Biochemist: The target is a DUF1059 domain-containing protein from Bradyrhizobium: MPSFKVRFIKTVCDDTGGEHRACQAAFKVDAASLSAAAQQAETHFCRQKSVSDWTTYADVLELRTLPA

The starting binder is a nanobody: DVQLVESGGGLVQPGGSLRLSCAASGFIFRDYTMSWFRQAPGKEREFIGAIIVGDTGPYYAVSEKGRFTISRDNSKNTLYLQMNSLRPEDTAVYYCAALSGDSLSPKPRIYDYWGQGTLVTVSS

Where do they meet?

Structural biologist: Numbering each chain sequentially, the binder's CDR2 loop meets helical target residues, including Leu34, Ser35 and Glu42. CDR3 runs along the target strand from Asp59 to Leu63. All structures and binding changes here are computed predictions, not measurements.

Biochemist: The starting design is the current lead. Do tryptophan in place of Leu104 and leucine in place of Pro106 undermine it?

Structural biologist: Leu104 pairs backbones with target Leu61, and Pro106 rests against target Trp54 and Thr55. Yes, predicted binding suffers. No reliable complex emerges, perhaps because the larger side chains crowd the interface.

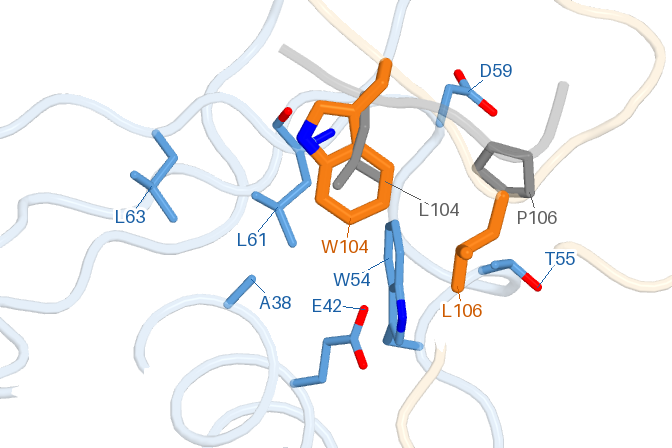
Tryptophan replacing Leu104 and leucine replacing Pro106 near target Trp54 and Leu61, with old side chains gray, new ones orange and target residues blue. The close-ups each come from a single predicted structure, whose polar contacts are dashed; a bond that most other predictions lack is treated as absent in the text.

Biochemist: Is binding tighter with phenylalanine in place of Asp55 and asparagine in place of Tyr59?

Structural biologist: Asp55 touches target Leu34 and hydrogen-bonds to target Ser35; Tyr59 hydrogen-bonds to target Glu42 and Trp54. No, predicted binding is essentially unchanged. The binder shifts, and new bonds, including its Tyr60 to target Glu42, may offset those lost.

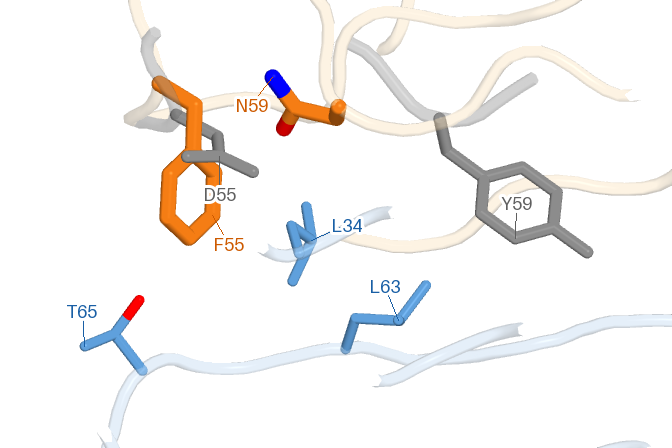
Phenylalanine replacing Asp55 and asparagine replacing Tyr59, with target Leu34 and Leu63.

Biochemist: Is complex formation favored by glycine in place of Asp55 and aspartate in place of Ser105?

Structural biologist: Asp55 holds target Ser35, while Ser105 hydrogen-bonds to target Asp59's backbone. It is disfavored in the prediction, with no dependable placement. Charge repulsion from target Asp59 could contribute.

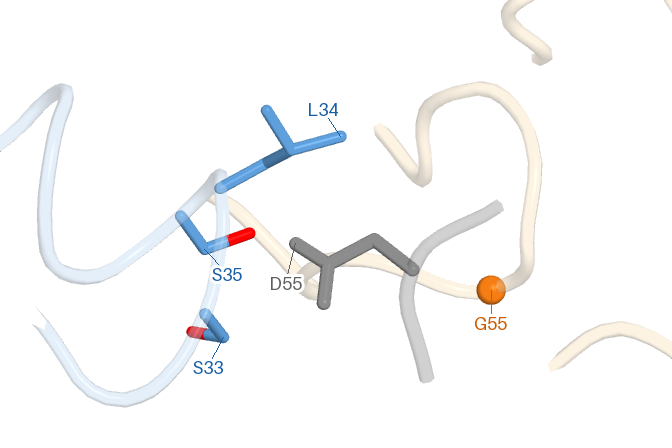
Glycine replacing Asp55, with target Leu34 and Ser35.

Biochemist: How would leucine in place of Asp55 and arginine in place of Pro106 change engagement?

Structural biologist: The originals contact target Ser35 and Trp54, respectively. Modelled engagement stays level. Leu55 trades hydrogen bonds for packing against target Leu63 and Thr65, and Arg106 forms a salt bridge with target Glu42, so gains may balance losses.

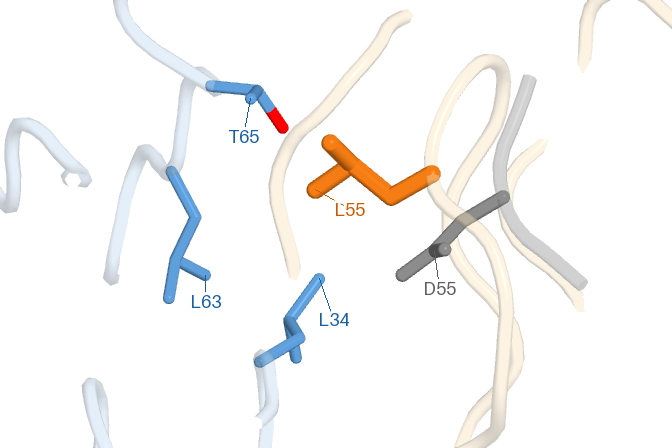
Leucine replacing Asp55, with target Leu34, Leu63 and Thr65.

Biochemist: Glycine in place of Asp55 and asparagine in place of Ser105: beneficial, detrimental or neutral?

Structural biologist: These hydrogen-bond to target Ser35 and Asp59, respectively. Detrimental, by prediction, and the binding mode is uncertain. Asparagine is uncharged, which suggests a problem beyond repulsion.

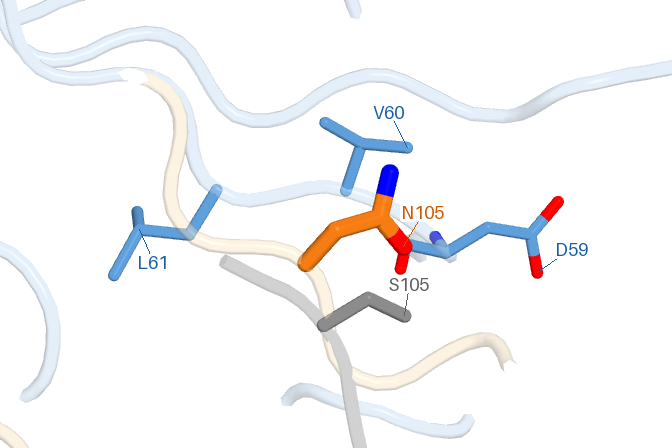
Asparagine replacing Ser105, with target Asp59 and Val60.

Biochemist: Do valine in place of Ile52 and histidine in place of Ser105 reduce the hold?

Structural biologist: Ile52 leans on target Leu34, and Ser105 on target Val60. Yes, the expected hold is reduced. No clear arrangement results; histidine may not fit where serine does.

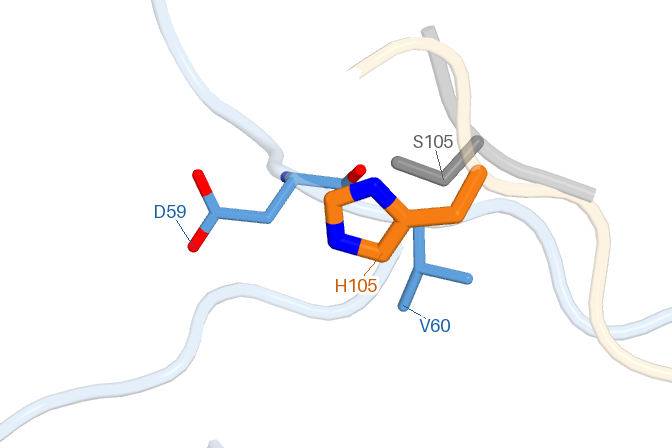
Histidine replacing Ser105, with target Asp59 and Val60.

Biochemist: Do tryptophan in place of Ser105 and leucine in place of Pro106 undermine the current lead?

Structural biologist: That pair lies against target Val60, Trp54 and Thr55. Yes, computed binding weakens. The variant has no trustworthy placement, again possibly through crowding.

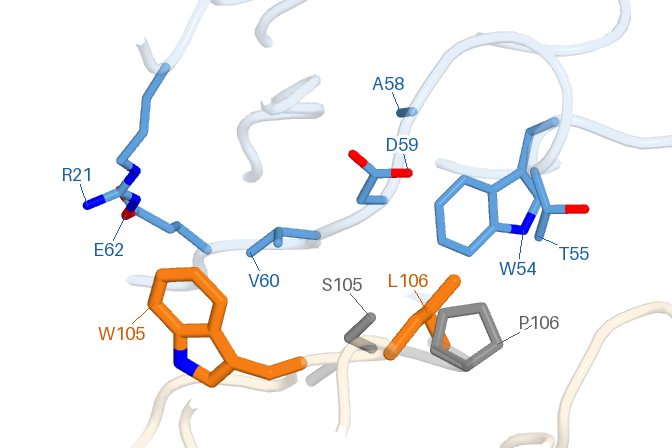
Tryptophan replacing Ser105 and leucine replacing Pro106, with target Trp54 and Val60.

Biochemist: Does the variant with isoleucine in place of Asp55 and tyrosine in place of Asp102 bind more tightly?

Structural biologist: Asp55 bonds to target Ser35, and Asp102 pairs backbones with target Leu63. No, predicted affinity is similar. Ile55 makes no lasting contact, but Tyr102 keeps the pairing, and a salt bridge from binder Lys107 to target Asp59 may compensate.

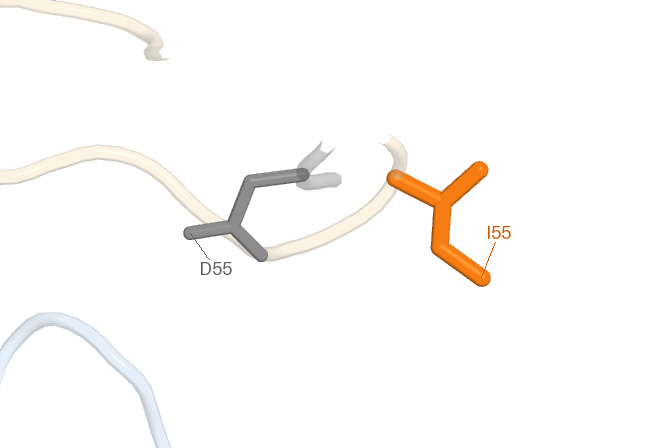
Isoleucine replacing Asp55, with no target residue close enough to draw.

Biochemist: Do glutamate in place of Leu99 and asparagine in place of Asp102 favor the complex?

Structural biologist: Leu99 has no stable contact, and Asp102 bonds to target Leu63. Modelled formation is unaffected. Glu99 also stays uninvolved and Asn102 retains the bond, presumably because it uses only backbone atoms.

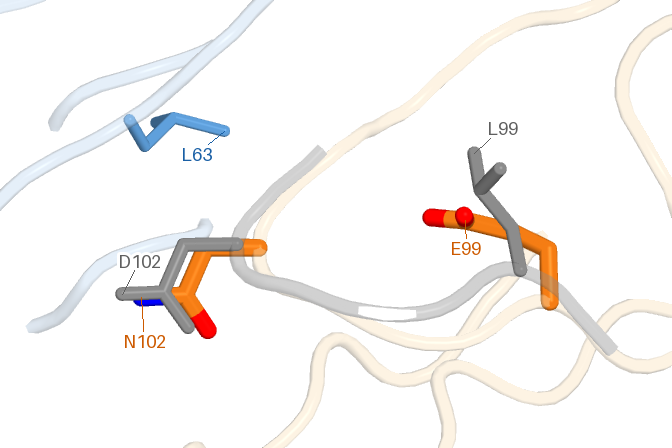
Glutamate replacing Leu99 and asparagine replacing Asp102, with target Leu63.

Biochemist: What happens to engagement with tyrosine in place of Arg109 and asparagine in place of Ile110?

Structural biologist: Arg109 salt-bridges target Asp59, and Ile110 touches target Val60. Predicted engagement holds steady. Asn110 only grazes the target, but Tyr109 hydrogen-bonds to that aspartate, which may suffice.

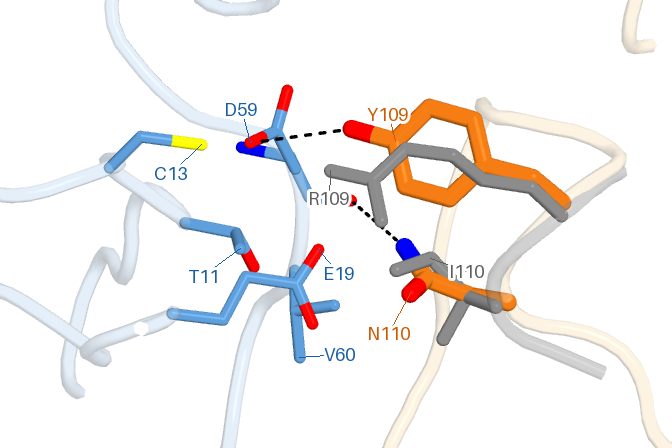
Tyrosine replacing Arg109 and asparagine replacing Ile110, with target Asp59 and Val60.

Biochemist: How would you label aspartate in place of Pro106 with asparagine in place of Arg109?

Structural biologist: Pro106 meets target Trp54, and Arg109 target Asp59. Detrimental in the prediction, with no settled complex. Burying a charge and losing a salt bridge are both plausible costs.

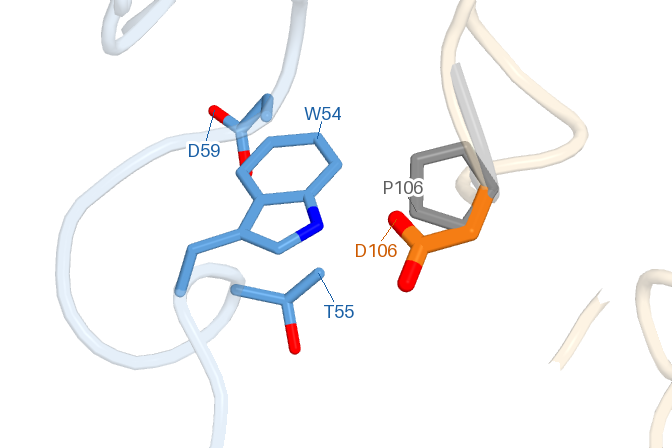
Aspartate replacing Pro106, with target Trp54 and Thr55.

Biochemist: Is the hold reduced by histidine in place of Lys107 and glutamate in place of Arg109?

Structural biologist: Both contact target Asp59. Yes, the computed hold loosens, and the geometry is unresolved. Removing positive charges and adding a negative one probably suits that aspartate poorly.

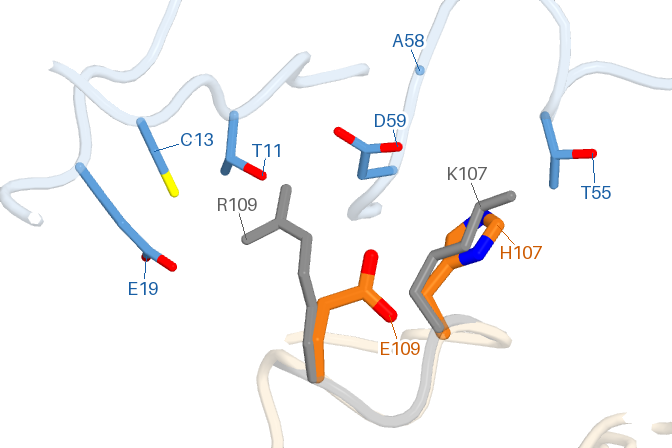
Histidine replacing Lys107 and glutamate replacing Arg109, with target Glu19 and Asp59.

Biochemist: Does leucine in place of both Ile52 and Ile110 undermine the current lead?

Structural biologist: They touch target Leu34 and Val60, respectively. No, the variant is predicted to keep pace. Leu52 retains its partner and Leu110 meets target Asp59 instead, so similar hydrophobic shapes seem acceptable.

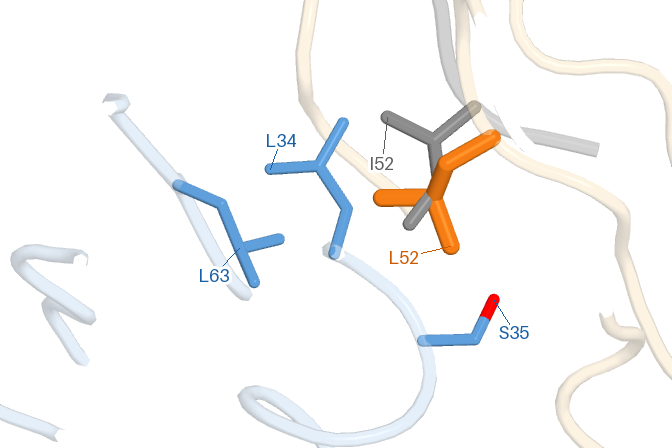
Leucine replacing Ile52, with target Leu34 and Ser35.

Biochemist: Is binding tighter with tryptophan in place of Asp55 and asparagine in place of Pro58?

Structural biologist: Asp55 bonds to target Ser35, which Pro58 merely brushes. No, expected binding is much the same. Asn58 remains peripheral, while Trp55 lies against target Phe4, Leu34 and Thr65, perhaps repaying the lost hydrogen bonds.

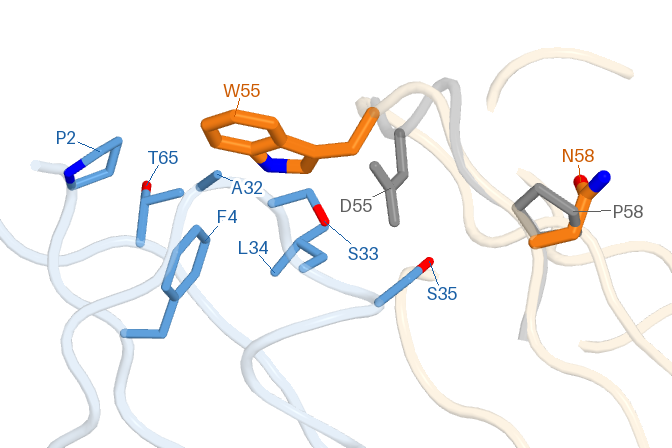
Tryptophan replacing Asp55 and asparagine replacing Pro58, with target Phe4, Leu34 and Ser35.

Biochemist: Is the complex favored by serine in place of Asp55 and leucine in place of Asp102?

Structural biologist: The aspartates bond to target Ser35 and Leu63, respectively. It is favored in the prediction, and this variant becomes the current lead. Leu102 keeps the backbone bond and adds packing against target Leu34 and Leu63, while binder Lys107 salt-bridges target Asp59. Ser55 makes little contact, so hydrophobic packing may explain the gain, though neither mutation is tested alone.

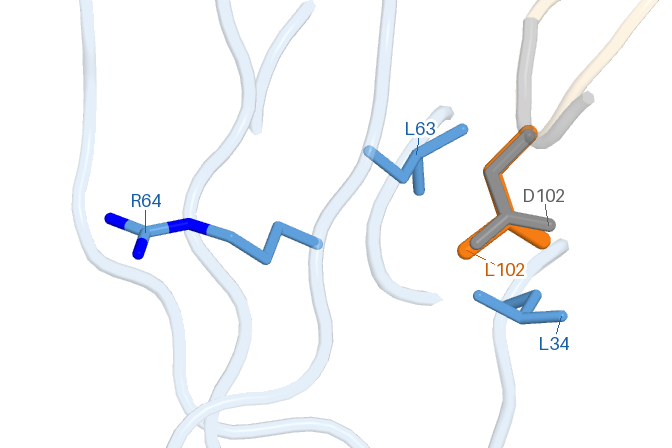
Leucine replacing Asp102, with target Leu34 and Leu63.

Biochemist: How would lysine in place of Leu104 and leucine in place of Lys107 change engagement?

Structural biologist: Leu104 nestles against target Leu61, and Lys107 pairs with target Asp59. Predicted engagement weakens greatly, leaving no credible placement. The mutations probably put charge on a hydrophobic patch while removing it from an acidic one.

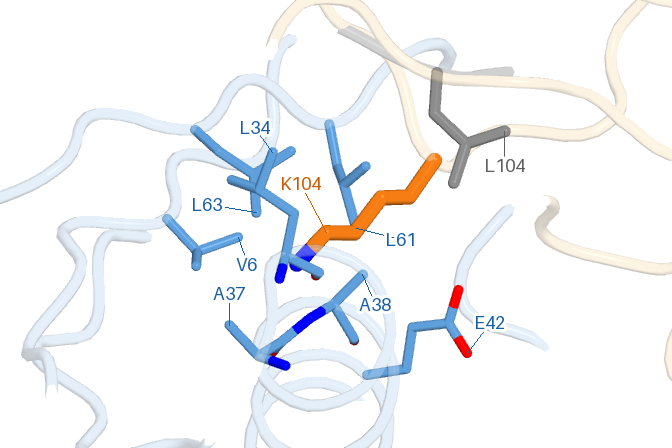
Lysine replacing Leu104, with target Leu34, Leu61 and Leu63.

Biochemist: Alanine in place of Val53 and asparagine in place of Gly57: beneficial, detrimental or neutral?

Structural biologist: The originals only skim target Leu34 and Ser35, respectively. Strongly beneficial, by prediction, so both join the current lead. Their contacts remain faint, and binder Ser55 takes over from Leu102 against target Leu34. The contacts don't explain so large a gain.

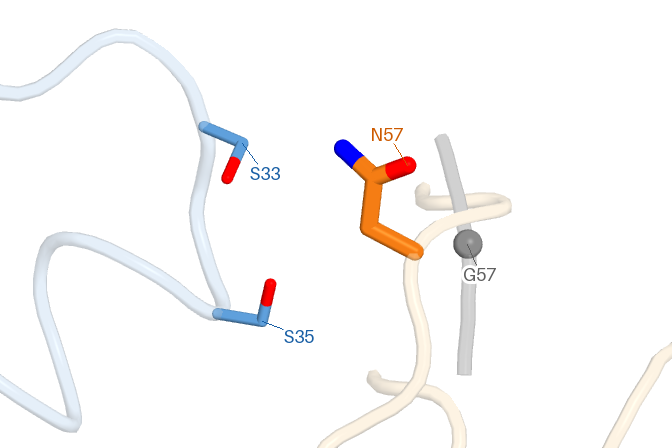
Asparagine replacing Gly57, with target Ser33 and Ser35.

Biochemist: Do methionine in place of Ile52 and valine in place of Arg109 reduce the hold?

Structural biologist: Ile52 touches target Leu34, and Arg109 salt-bridges target Asp59. Yes, the modelled hold drops sharply. Met52 reaches target Leu34 and Leu63, but Val109 loses contact, making the missing salt bridge the likelier cause.

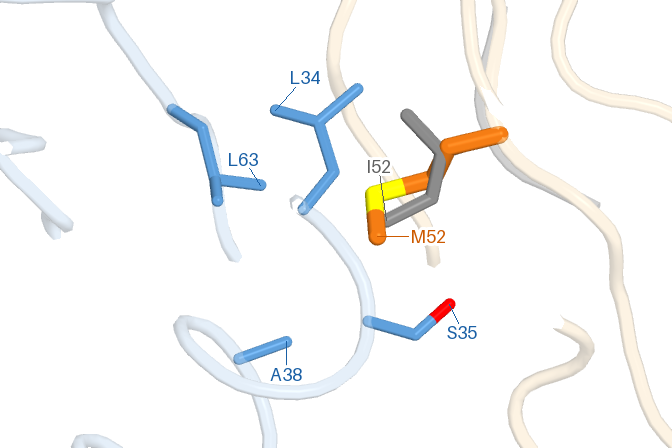
Methionine replacing Ile52, with target Leu34 and Leu63.

Biochemist: Do aspartate in place of Ser55 and lysine in place of Tyr59 undermine the current lead?

Structural biologist: Ser55 rests on target Leu34, and Tyr59 hydrogen-bonds to target Glu42 and Trp54. No, they are predicted to build on it, and both are kept. Asp55 restores hydrogen bonding to target Ser35, Lys59 hydrogen-bonds to target Gln39 and salt-bridges target Glu42, and Leu102 regains target Leu34. Better polar matching along the helix probably helps.

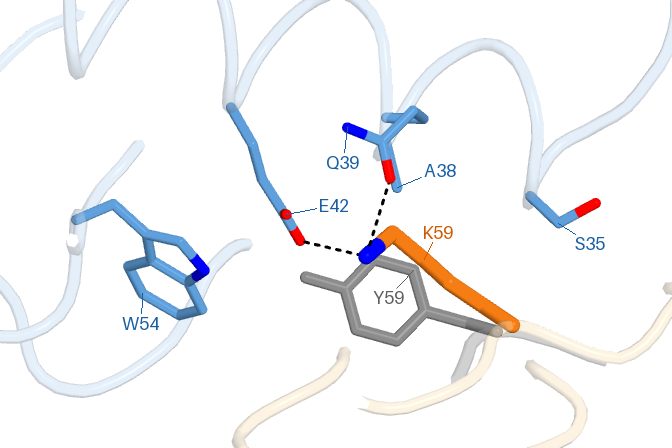
Lysine replacing Tyr59, with target Gln39 and Glu42.

Biochemist: Which design is best overall?

Structural biologist: That variant, predicted to bind far better than the start, differs from it by Ala53, Asn57, Lys59 and Leu102: DVQLVESGGGLVQPGGSLRLSCAASGFIFRDYTMSWFRQAPGKEREFIGAIIAGDTNPKYAVSEKGRFTISRDNSKNTLYLQMNSLRPEDTAVYYCAALSGLSLSPKPRIYDYWGQGTLVTVSS

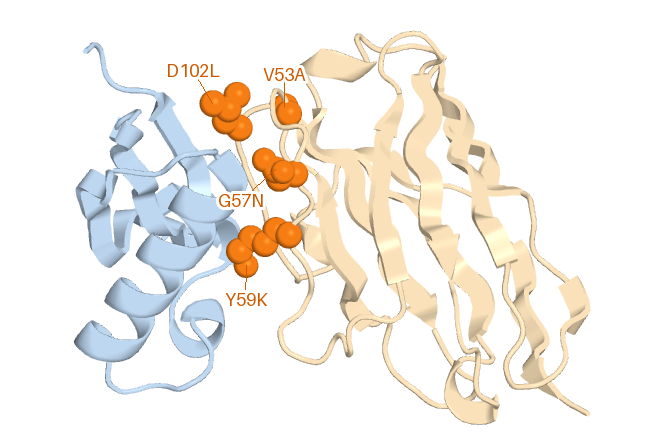
The final complex, with the target pale blue, the binder pale orange and side chains differing from the start as orange spheres.

Biochemist: What does this target want from a binder?

Structural biologist: The predictions favor a CDR3 that pairs backbones with target Leu61 and Leu63 and covers them with hydrophobic side chains, here the binder's Leu104 and Leu102. They favor small Ser105 beside the strand, Pro106 against target Trp54, and positive Lys107 and Arg109 around target Asp59, although variants carrying Arg106 or Tyr109 keep pace.

In CDR2, they favor an aliphatic residue at 52 against target Leu34, with Asp55 and Lys59 as polar partners for target Ser35, Gln39 and Glu42. Position 55 accepts varied side chains, and Ala53 with Asn57 helps for unclear reasons.

They argue against enlarging binder position 105, bulk or charge at 104, leucine or aspartate at 106, and depriving target Asp59 of polar partners. Because the mutations come in pairs, each single-position preference remains an inference.